A glutamate on a strand of the target lay between two binder arginines in the starting complex, forming a salt bridge with each. The target was the transferrin-binding protein B C-lobe/N-lobe beta-barrel domain-containing protein of Actinobacillus pleuropneumoniae, and its partner was an 87-residue minibinder.

Target sequence: MNSIKVDGIEIKFADATKAEGNWKVSPDNSLVVCCDKYSSVRFGVYESKGKSYSFYNGNATAEMPTSGKFTYTGDAYLLASVVGNGAESIGTSKFEADFGTKKLTGTLTFDKLKDSKNVDIDSKISGNSFTGKATFDSFKGTDAIVEGKFYGENAKELAGAFDSAKEKGAKLGDKSWGGVFGAKQQK

Starting binder sequence: LSKKDRIKEIKEENPYGYEVKVKVLDLEPDPDSEDGKYRLRVRFFFFKDGELKNVGRKVYILDDDPDDFDIDDVDFDIDDLIDEFFG

A model of the two together, with the target as the first chain:
């Protein structure tokens, strides 16, 4: 993958296929992308004019497993806004997928936050996609909507986004939180 | 407002070995200020050995006129930043 589209704008990653390590930051610091350990998906954050956007894209799984339980581990990125402040952090992800029951549950961990709390994800699998909710104790009373897909052969990778502004009845404003994650199967 | 999309690299050595990049998100009037102060929102990127180890955001309250703003005049204390974003 050498590019993504954000709001109809194609964003190219020069030399992204040569990336070593984890997250890459574009020279103008507007794009943060993860990363070459994922063979089928890229995900990250794009910032322009003070607004940030989460993205995930890749080669979506064509034929999904119909049974079995699988563990995925990976990466996560948190964006949170509060009145007068904001928070941003990179972290890790862990998921359990049960393709028989169509459940995907997981935890995003942001251990660099002062009041480190996990973001807990509870989702349902439908086709090669999943939807659900995320909860975060630091933002009690406002859940985030989770959306995502599986990528690569045999659903070997997954990625998705969470966004409290998409919660039905939620208000953008004083407190909003969201981000993006990706993970790959552990054998 | 003129474009204030400034990027600054903090080159000061520190005992933690971090390289810090700063990007201004915006500089807007502070809605909570009766004195006409401005709110500077910035992003931080923390690198060690060429790898991104964390990111962060912070708000600074300034008296500066946006037309005269220069990111190089802001004193970013790297020890305080590391303490805030790495615990």
């Amino acid at each position: 993958m050498n590019s993504i589209k954000v709001d109809g704008i194609e964003i190219k990653f020069a030399d992204a296929t040569k990336a070593e390590g984890n997250w890459k930051v574009s020279p103008d610091n507007s794009l943060v992308v993860c990363c070459d350990k994922y063979s089928s998906v890229r995900f990250g954050v794009y910032e322009s004019k003070g607004k940030s956007y989460s993205f995930y894209n890749g080669n979506a799984t064509a034929e999904m497993p119909t049974s079995g339980k699988f563990t995925y581990t990976g990466d996560a990125y948190l964006l949170a806004s509060v009145v007068g402040n904001g928070a941003e952090s990179i972290g890790t992800s862990k998921f359990e997928a049960d393709f028989g029951t169509k459940k995907l549950t997981g935890t995003l961990t942001f251990d660099k936050l002062k009041d480190s709390k996990n973001v807990d994800i509870d989702s349902k699998i439908s086709g090669n996609s999943f939807t659900g909710k995320a909860t975060f104790d630091s933002f009690k009373g406002t859940d985030a909507i989770v959306e995502g897909k599986f990528y690569g052969e045999n659903a070997k990778e997954l990625a998705g986004a969470f966004d409290s502004a998409k919660e039905k009845g939620a208000k953008l404003g004083d407190k909003s939180w969201g981000g993006v994650f990706g993970a790959k199967q552990q054998k | 407002l003129s474009k204030k999309d400034r990027i600054k690299e903090i080159k000061e050595e520190n005992p933690y070995g971090y390289e810090v990049k700063v990007k201004v998100l915006d500089l807007e009037p502070d809605p909570d200020s009766e004195d006409g102060k401005y709110r500077l929102r910035v992003r931080f990127f923390f690198f060690k050995d060429g790898e991104l180890k964390n990111v962060g955001r912070k708000v600074y309250i300034l008296d500066d006129d946006p037309d005269d703003f220069d990111i190089d005049d802001v004193d970013f204390d790297i020890d305080d930043l590391i303490d805030e974003f790495f615990g």

Every structure and every effect on binding described here was computed, and is best read as a plausible estimate rather than a measurement. A script made each set of changes on the best binder so far, called the template.

## Design 1

Phe45Leu + Phe85Glu removed two aromatic rings. Phe45, on the binder's third strand, had rested against target Val25 and Asn29, while Phe85, on its helix, had grazed target Lys112.

The variant's predicted affinity came out far behind that of the starting template, and no reliable pose emerged. Leucine may have covered target Val25 less well than a broad ring, although the new charge on the helix could also have been responsible.

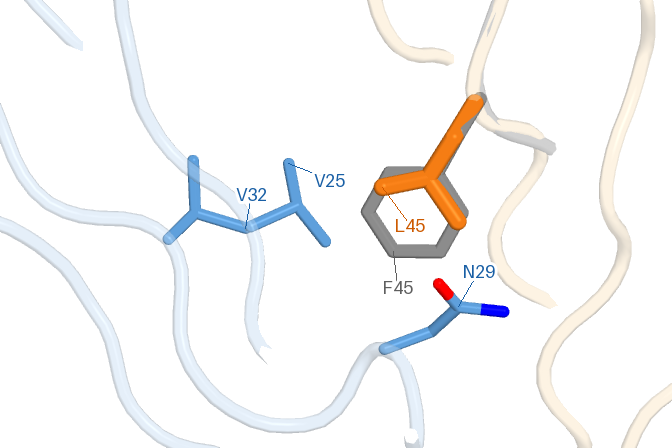
Phe45Leu beside target Val25, Asn29 and Val32, with the old side chain gray, the new one orange and target residues blue. Here and below, any dashes link polar atoms that lie close in one sampled model; a bond that most other predictions lack is treated as absent in the text.

## Design 2

Arg39Val + Phe45Val + Phe86Gly shortened three side chains. Arg39, on the third strand, had brushed target Gly84, Phe45 had covered target Val25 and Asn29, and helical Phe86 had leaned on target Lys112.

Modelled engagement of the target was reduced, and the binder could not be placed with confidence. A small aliphatic residue again seemed a poor substitute for Phe45, though its effect was not isolated.

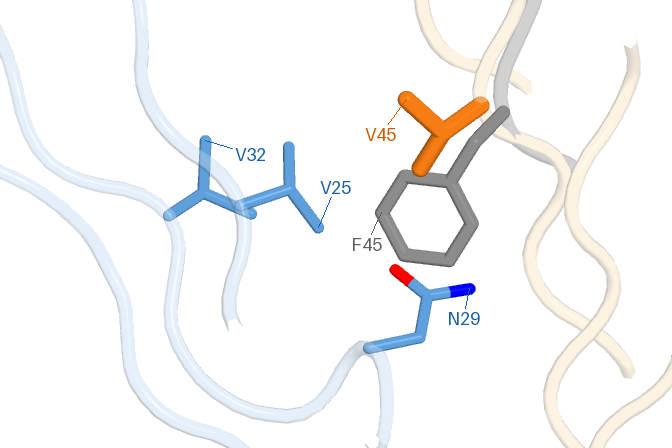
Phe45Val beside target Val25, Asn29 and Val32.

## Design 3

Leu25Asn + Gly56Asp added polar groups to the second and fourth strands. Leu25 had lain against target Glu47 and Gly50, and Gly56 had just reached target Glu88.

The changes were predicted to leave a much poorer binder, with no dependable pose. Repulsion between the new aspartate and target Glu88 was one plausible cause, and loss of the leucine's packing another.

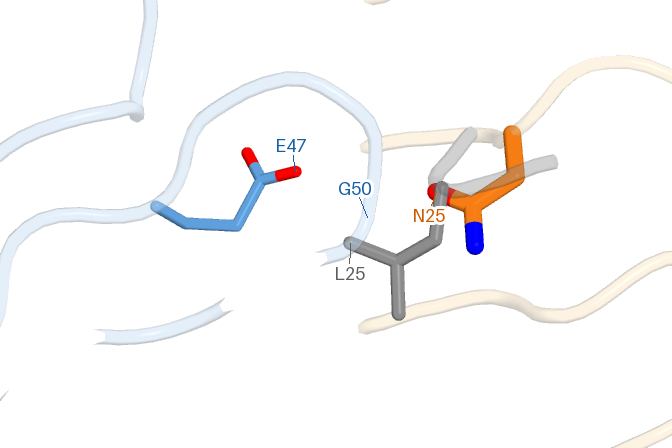
Leu25Asn, laid onto the template's pose, near target Glu47 and Gly50.

## Design 4

Lys23Ser + Glu84Tyr altered the second strand and the helix. Lys23 had formed a salt bridge with target Glu47, hydrogen-bonded to the backbone of target Asp28 and lain along target Asn29. Glu84 had skimmed target Lys114.

In predicted affinity the variant came out ahead, and it became the template. Ser23 hydrogen-bonded to target Asn29, while Tyr84 stayed in marginal contact with target Lys114. Elsewhere, binder Arg43 lost its hydrogen bond to target Tyr77, and binder Asn54 lost those to target Ser89 and Ile90. The contacts did not readily explain the gain.

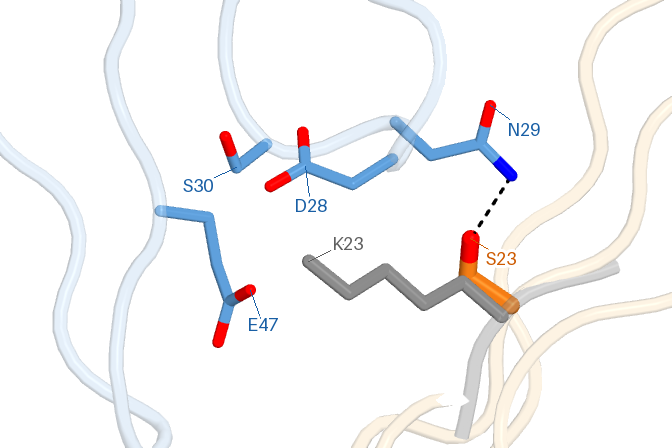
Lys23Ser beside target Asp28, Asn29, Ser30 and Glu47.

## Design 5

Ile10Tyr + Val55Glu + Tyr84Glu included a reversal on the helix, where Tyr84 had grazed target Lys114. Ile10, on the first strand, had made no lasting contact, whereas Val55, on the fourth, had nestled against target Glu88, Ser89 and Ile90.

Computed engagement fell sharply, and no convincing complex formed. The likeliest reason was that a carboxylate at position 55 suited neither the charge of target Glu88 nor the hydrocarbon of target Ile90.

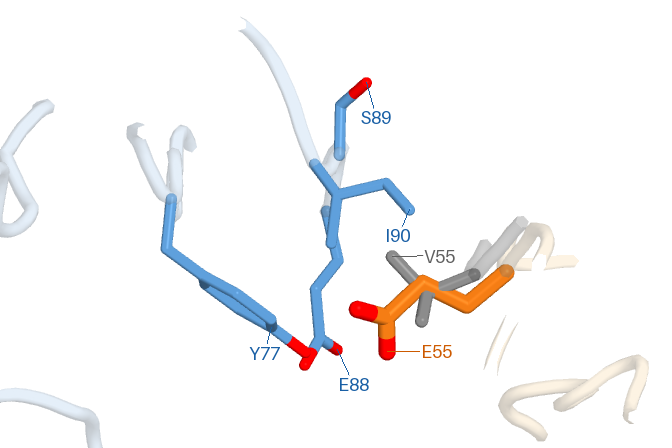
Val55Glu, laid onto the template's pose, near target Tyr77, Glu88, Ser89 and Ile90.

## Design 6

Leu25Lys + Phe45Gln + Leu52Trp replaced three nonpolar residues. Leu25 had lightly touched target Glu47, Phe45 had covered target Val25, Asn29 and Val32, and Leu52, on the fourth strand, had met target Trp23 and Ile90.

The result was predicted to be a far poorer binder than the template, and its pose was uncertain. Glutamine probably matched the target's valines badly, and tryptophan may have been too bulky for the leucine's place.

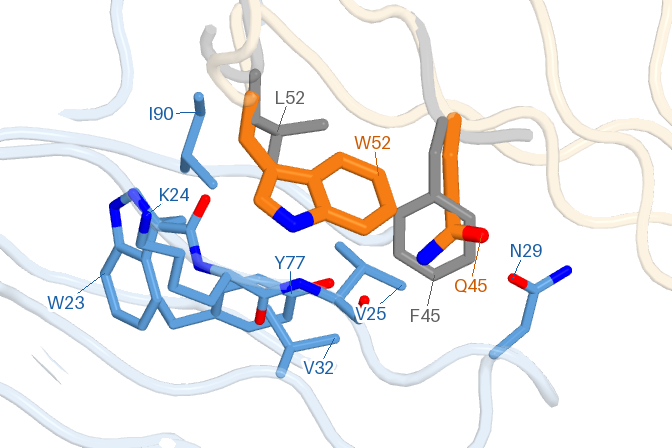
Leu52Trp + Phe45Gln, laid onto the template's pose, near target Trp23, Val25, Asn29, Val32 and Ile90.

## Design 7

Lys21Thr + Asn54Leu + Val55Tyr + Arg57Phe mainly altered the fourth strand. There Asn54 had contacted target Lys112, Val55 had fitted against target Glu88 through Ile90, and Arg57 had formed a salt bridge with target Glu88. Lys21, on the second strand, had hydrogen-bonded to the target's Asn29 and Ser26 backbone.

Expected affinity came out far behind the template's, without a trustworthy pose. Crowding at position 55 and removal of the charge at 57 were both plausible causes, but the four changes could not be separated.

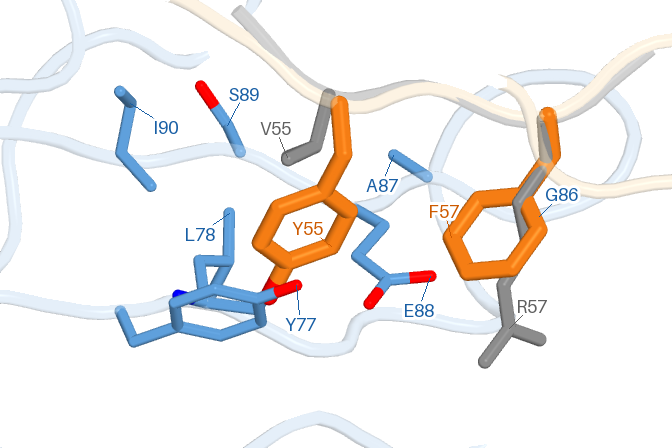
Val55Tyr + Arg57Phe, laid onto the template's pose, near target Tyr77, Glu88, Ser89 and Ile90.

## Design 8

Glu51Asp + Leu52Val + Arg57Ser trimmed side chains along the fourth strand. Glu51 had brushed target Glu20 and Asn22, Leu52 had spanned target Trp23 and Ile90, and Arg57 had paired with target Glu88.

Predicted engagement was reduced. Val52 reached target Trp23 but no longer Ile90, and Ser57 touched target Glu88 without a salt bridge. Binder Arg43 moved its hydrogen bond from target Asn29 to target Ser52, and binder Val55 gained contact with target Tyr77. These adjustments apparently did not make up for the lost reach and charge.

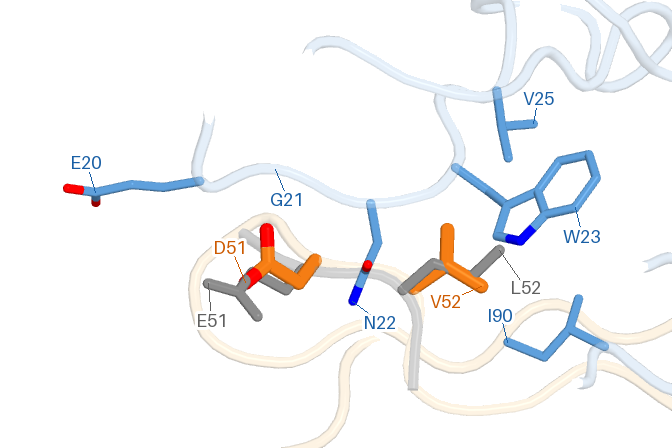
Leu52Val + Glu51Asp beside target Glu20, Gly21, Asn22, Trp23 and Ile90.

## Design 9

Lys21Arg + Ser23Arg placed two arginines on the second strand. Both old residues had hydrogen-bonded to target Asn29, and Lys21 also to the backbone of target Ser26.

Binding was predicted to be essentially unchanged, so the template stood. Arg21 kept the lysine's bonds, added one to the backbone of target Pro27, and contacted target Lys18 and Val25. Arg23 bonded to the backbone of target Asp28, lay along target Asn29 and Ser30, and paired with target Glu47. Binder Lys3 lost its salt bridge to target Asp28, which may have offset these additions.

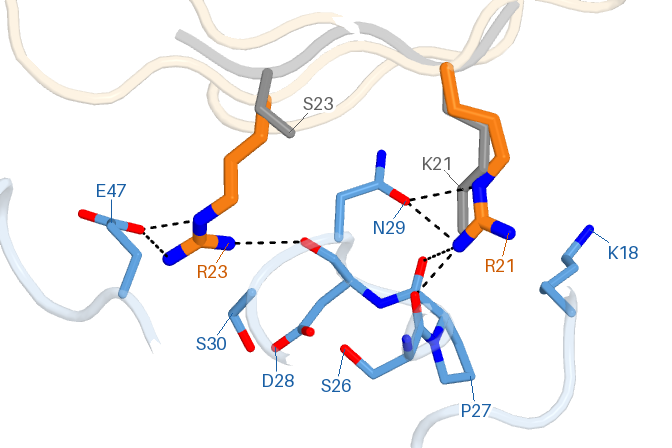
Lys21Arg + Ser23Arg beside target Lys18, Ser26 through Ser30, and Glu47.

## Design 10

Val22Ala + Leu25Asn + Arg43Trp affected the second and third strands. Val22 and Leu25 had grazed target Asn29 and Glu47, respectively. Arg43 had formed a salt bridge with target Glu88 and a hydrogen bond to the backbone of target Asn29.

The variant's computed affinity trailed far behind, and no clear pose was found. An indole could not have kept the salt bridge, although Leu25Asn, shared with design 3, was also suspect.

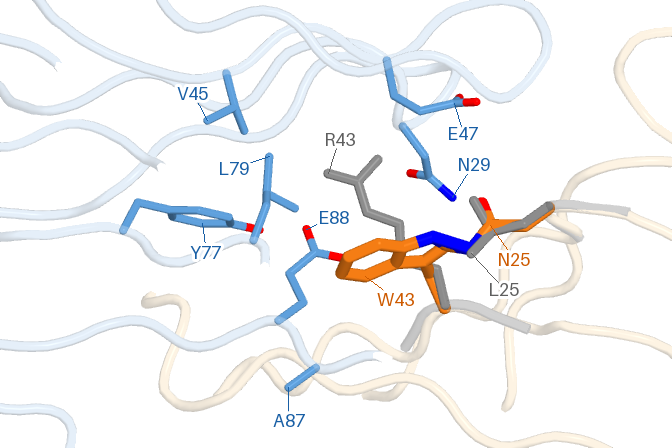
Arg43Trp + Leu25Asn, laid onto the template's pose, near target Asn29, Glu47, Tyr77 and Glu88.

## Design 11

Lys21Glu + Lys53Arg + Val55Ser reversed a charge and introduced a hydroxyl. Lys21 had bonded to target Ser26 and Asn29, Lys53 had skimmed target Ile90 and Lys112 from the fourth strand, and Val55 had rested on target Glu88 through Ile90.

Modelled engagement was greatly reduced, leaving the binder's position unresolved. Glutamate presumably could not replace lysine as a hydrogen-bond donor to the target loop, and serine offered little nonpolar surface.

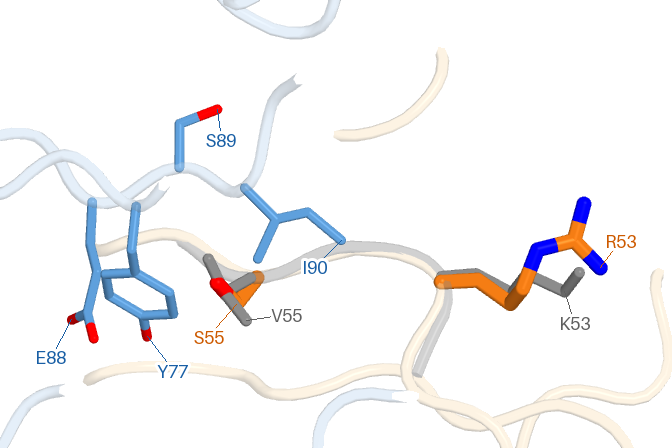
Val55Ser + Lys53Arg, laid onto the template's pose, near target Tyr77, Glu88, Ser89 and Ile90.

## Design 12

Asn54Phe + Val55Ala altered neighbors on the fourth strand. Asn54 had lain against target Lys112, and Val55 against target Glu88, Ser89 and Ile90.

The pair was predicted to make a poorer binder. Phe54 kept the contact with target Lys112, but Ala55 reached only target Glu88. New hydrogen bonds, from binder Glu51 to target Asn22 and from binder Tyr84 to target Asn85, seemed insufficient to replace the valine's packing.

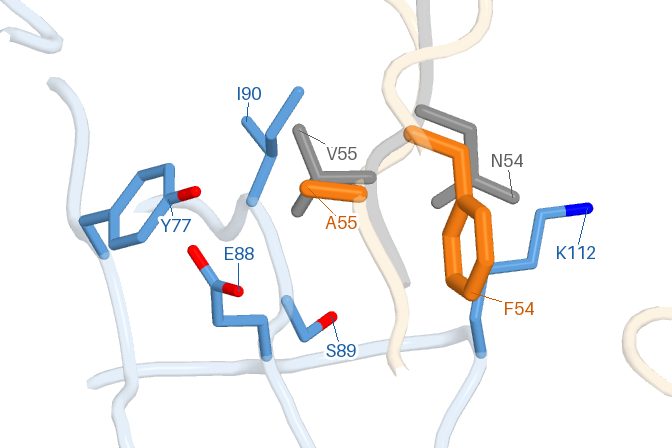
Val55Ala + Asn54Phe beside target Tyr77, Glu88, Ser89, Ile90 and Lys112.

## Design 13

Lys21Arg + Lys58Arg + Phe86Ile preserved every charge. Lys21 had bonded to target Ser26 and Asn29, whereas Lys58, on the fourth strand, and helical Phe86 had no persistent contact in this template.

Predicted affinity came out ahead, and all three changes were carried forward. Arg21 added a hydrogen bond to the backbone of target Pro27, Arg58 brushed target Asn85, and the backbone of Ile86 bonded to target Lys112. The hydrogen bonds lost in design 4 returned, though binder Lys3 gave up its salt bridge to target Asp28. Because Lys21Arg had also appeared in the neutral design 9, the gain may have depended on its companions.

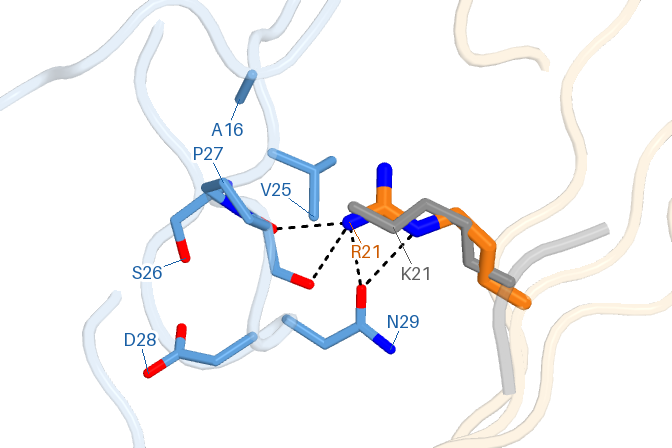
Lys21Arg beside target Ala16 and Val25 through Asn29.

## Design 14

Lys3His + Arg43Leu + Phe45Gln altered a loop and the third strand. Lys3 had just reached target Asp28. Arg43 had paired with target Glu88 and bonded to target Asn29 and Tyr77, while Phe45 had covered target Val25, Asn29 and Val32.

Computed engagement dropped steeply, with no credible pose. The strand probably offered the opposite of what it faced: hydrocarbon toward a carboxylate, and an amide toward valines.

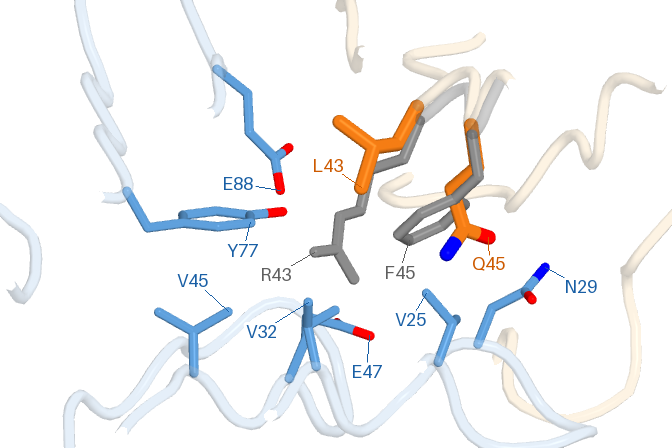
Arg43Leu + Phe45Gln, laid onto the template's pose, near target Val25, Asn29, Val32, Tyr77 and Glu88.

## Design 15

Ser23Arg + Asp26Asn + Val59Thr + Leu62Ile affected the second and fourth strands. Ser23 had hydrogen-bonded to target Asn29, and the backbone of Val59 to target Asn85. Asp26 and Leu62 had lacked steady contacts.

The changes were predicted to leave a better binder, and were kept. Arg23 bonded to the backbone of target Asp28, lay along target Asn29 and Ser30, and paired with target Glu47. Asn26 and Thr59 only grazed target Gly50 and Asn85, respectively, and Ile62 made no lasting contact.

The backbones of binder Val22 and Leu25 gained hydrogen bonds to target Asn29 and Gly50, while binder Arg43 lost its bonds to target Asn29 and Tyr77, and binder Leu52 left target Val25. Closer seating of the second strand may have helped, since the same Arg23 contacts had brought no net gain in design 9.

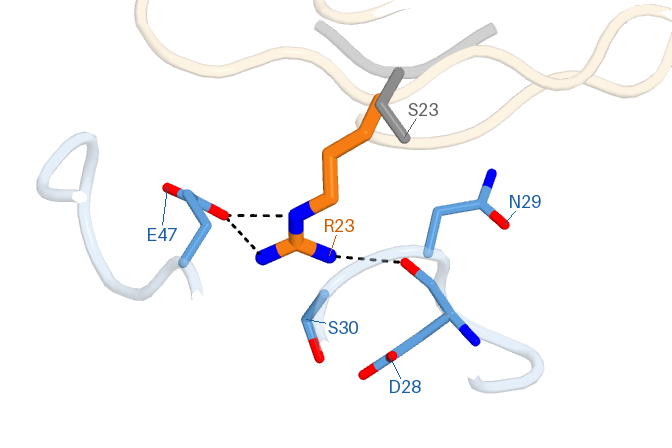
Ser23Arg beside target Asp28, Asn29, Ser30 and Glu47.

## The resulting interface

Design 15 was the best overall, and was predicted to bind far better than the start. Relative to that sequence it carried Lys21Arg + Lys23Arg + Asp26Asn + Lys58Arg + Val59Thr + Leu62Ile + Glu84Tyr + Phe86Ile.

Final binder sequence: LSKKDRIKEIKEENPYGYEVRVRVLNLEPDPDSEDGKYRLRVRFFFFKDGELKNVGRRTYIIDDDPDDFDIDDVDFDIDDLIDYFIG

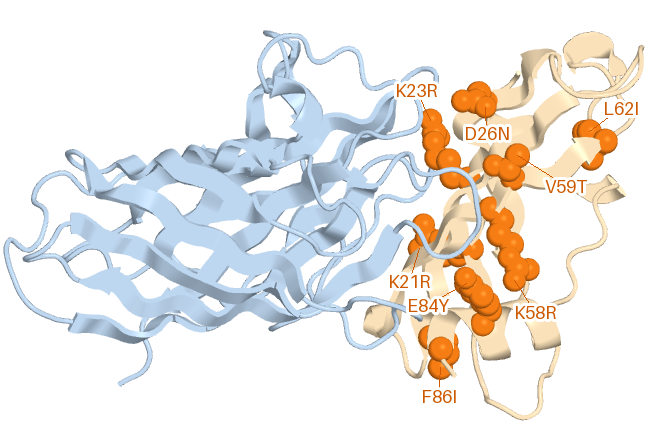
The whole final complex, with the target pale blue, the binder pale orange and side chains that differ from the start as orange spheres.

No change was tested alone, so the preferences of individual positions remained inferences. The predictions favored well-fitted nonpolar residues on the binder's strands: Phe45 over target Val25 and Val32, Leu52 against target Trp23 and Ile90, and compact Val55 against target Tyr77 and Glu88 through Ile90.

Around these, they favored long, positively charged hydrogen-bond donors: Arg43 and Arg57 for target Glu88, and arginine or lysine at position 21 for the target loop from Ser26 to Asn29. Position 23 was more tolerant, accepting serine as well as an arginine that reached target Glu47. Binder Asn54 supplied hydrogen bonds to target Ser89 and Ile90, Arg58 bonded to target Asn85, and the binder's helical backbone met target Lys112 and Lys114.

The predictions disfavored designs that removed the ring at position 45, replaced either arginine facing target Glu88, resized Leu52, or put polar residues at 25 or acidic ones at 21, 55 or 56. At position 55, every design with a smaller, larger or more polar residue than valine was predicted to bind less well.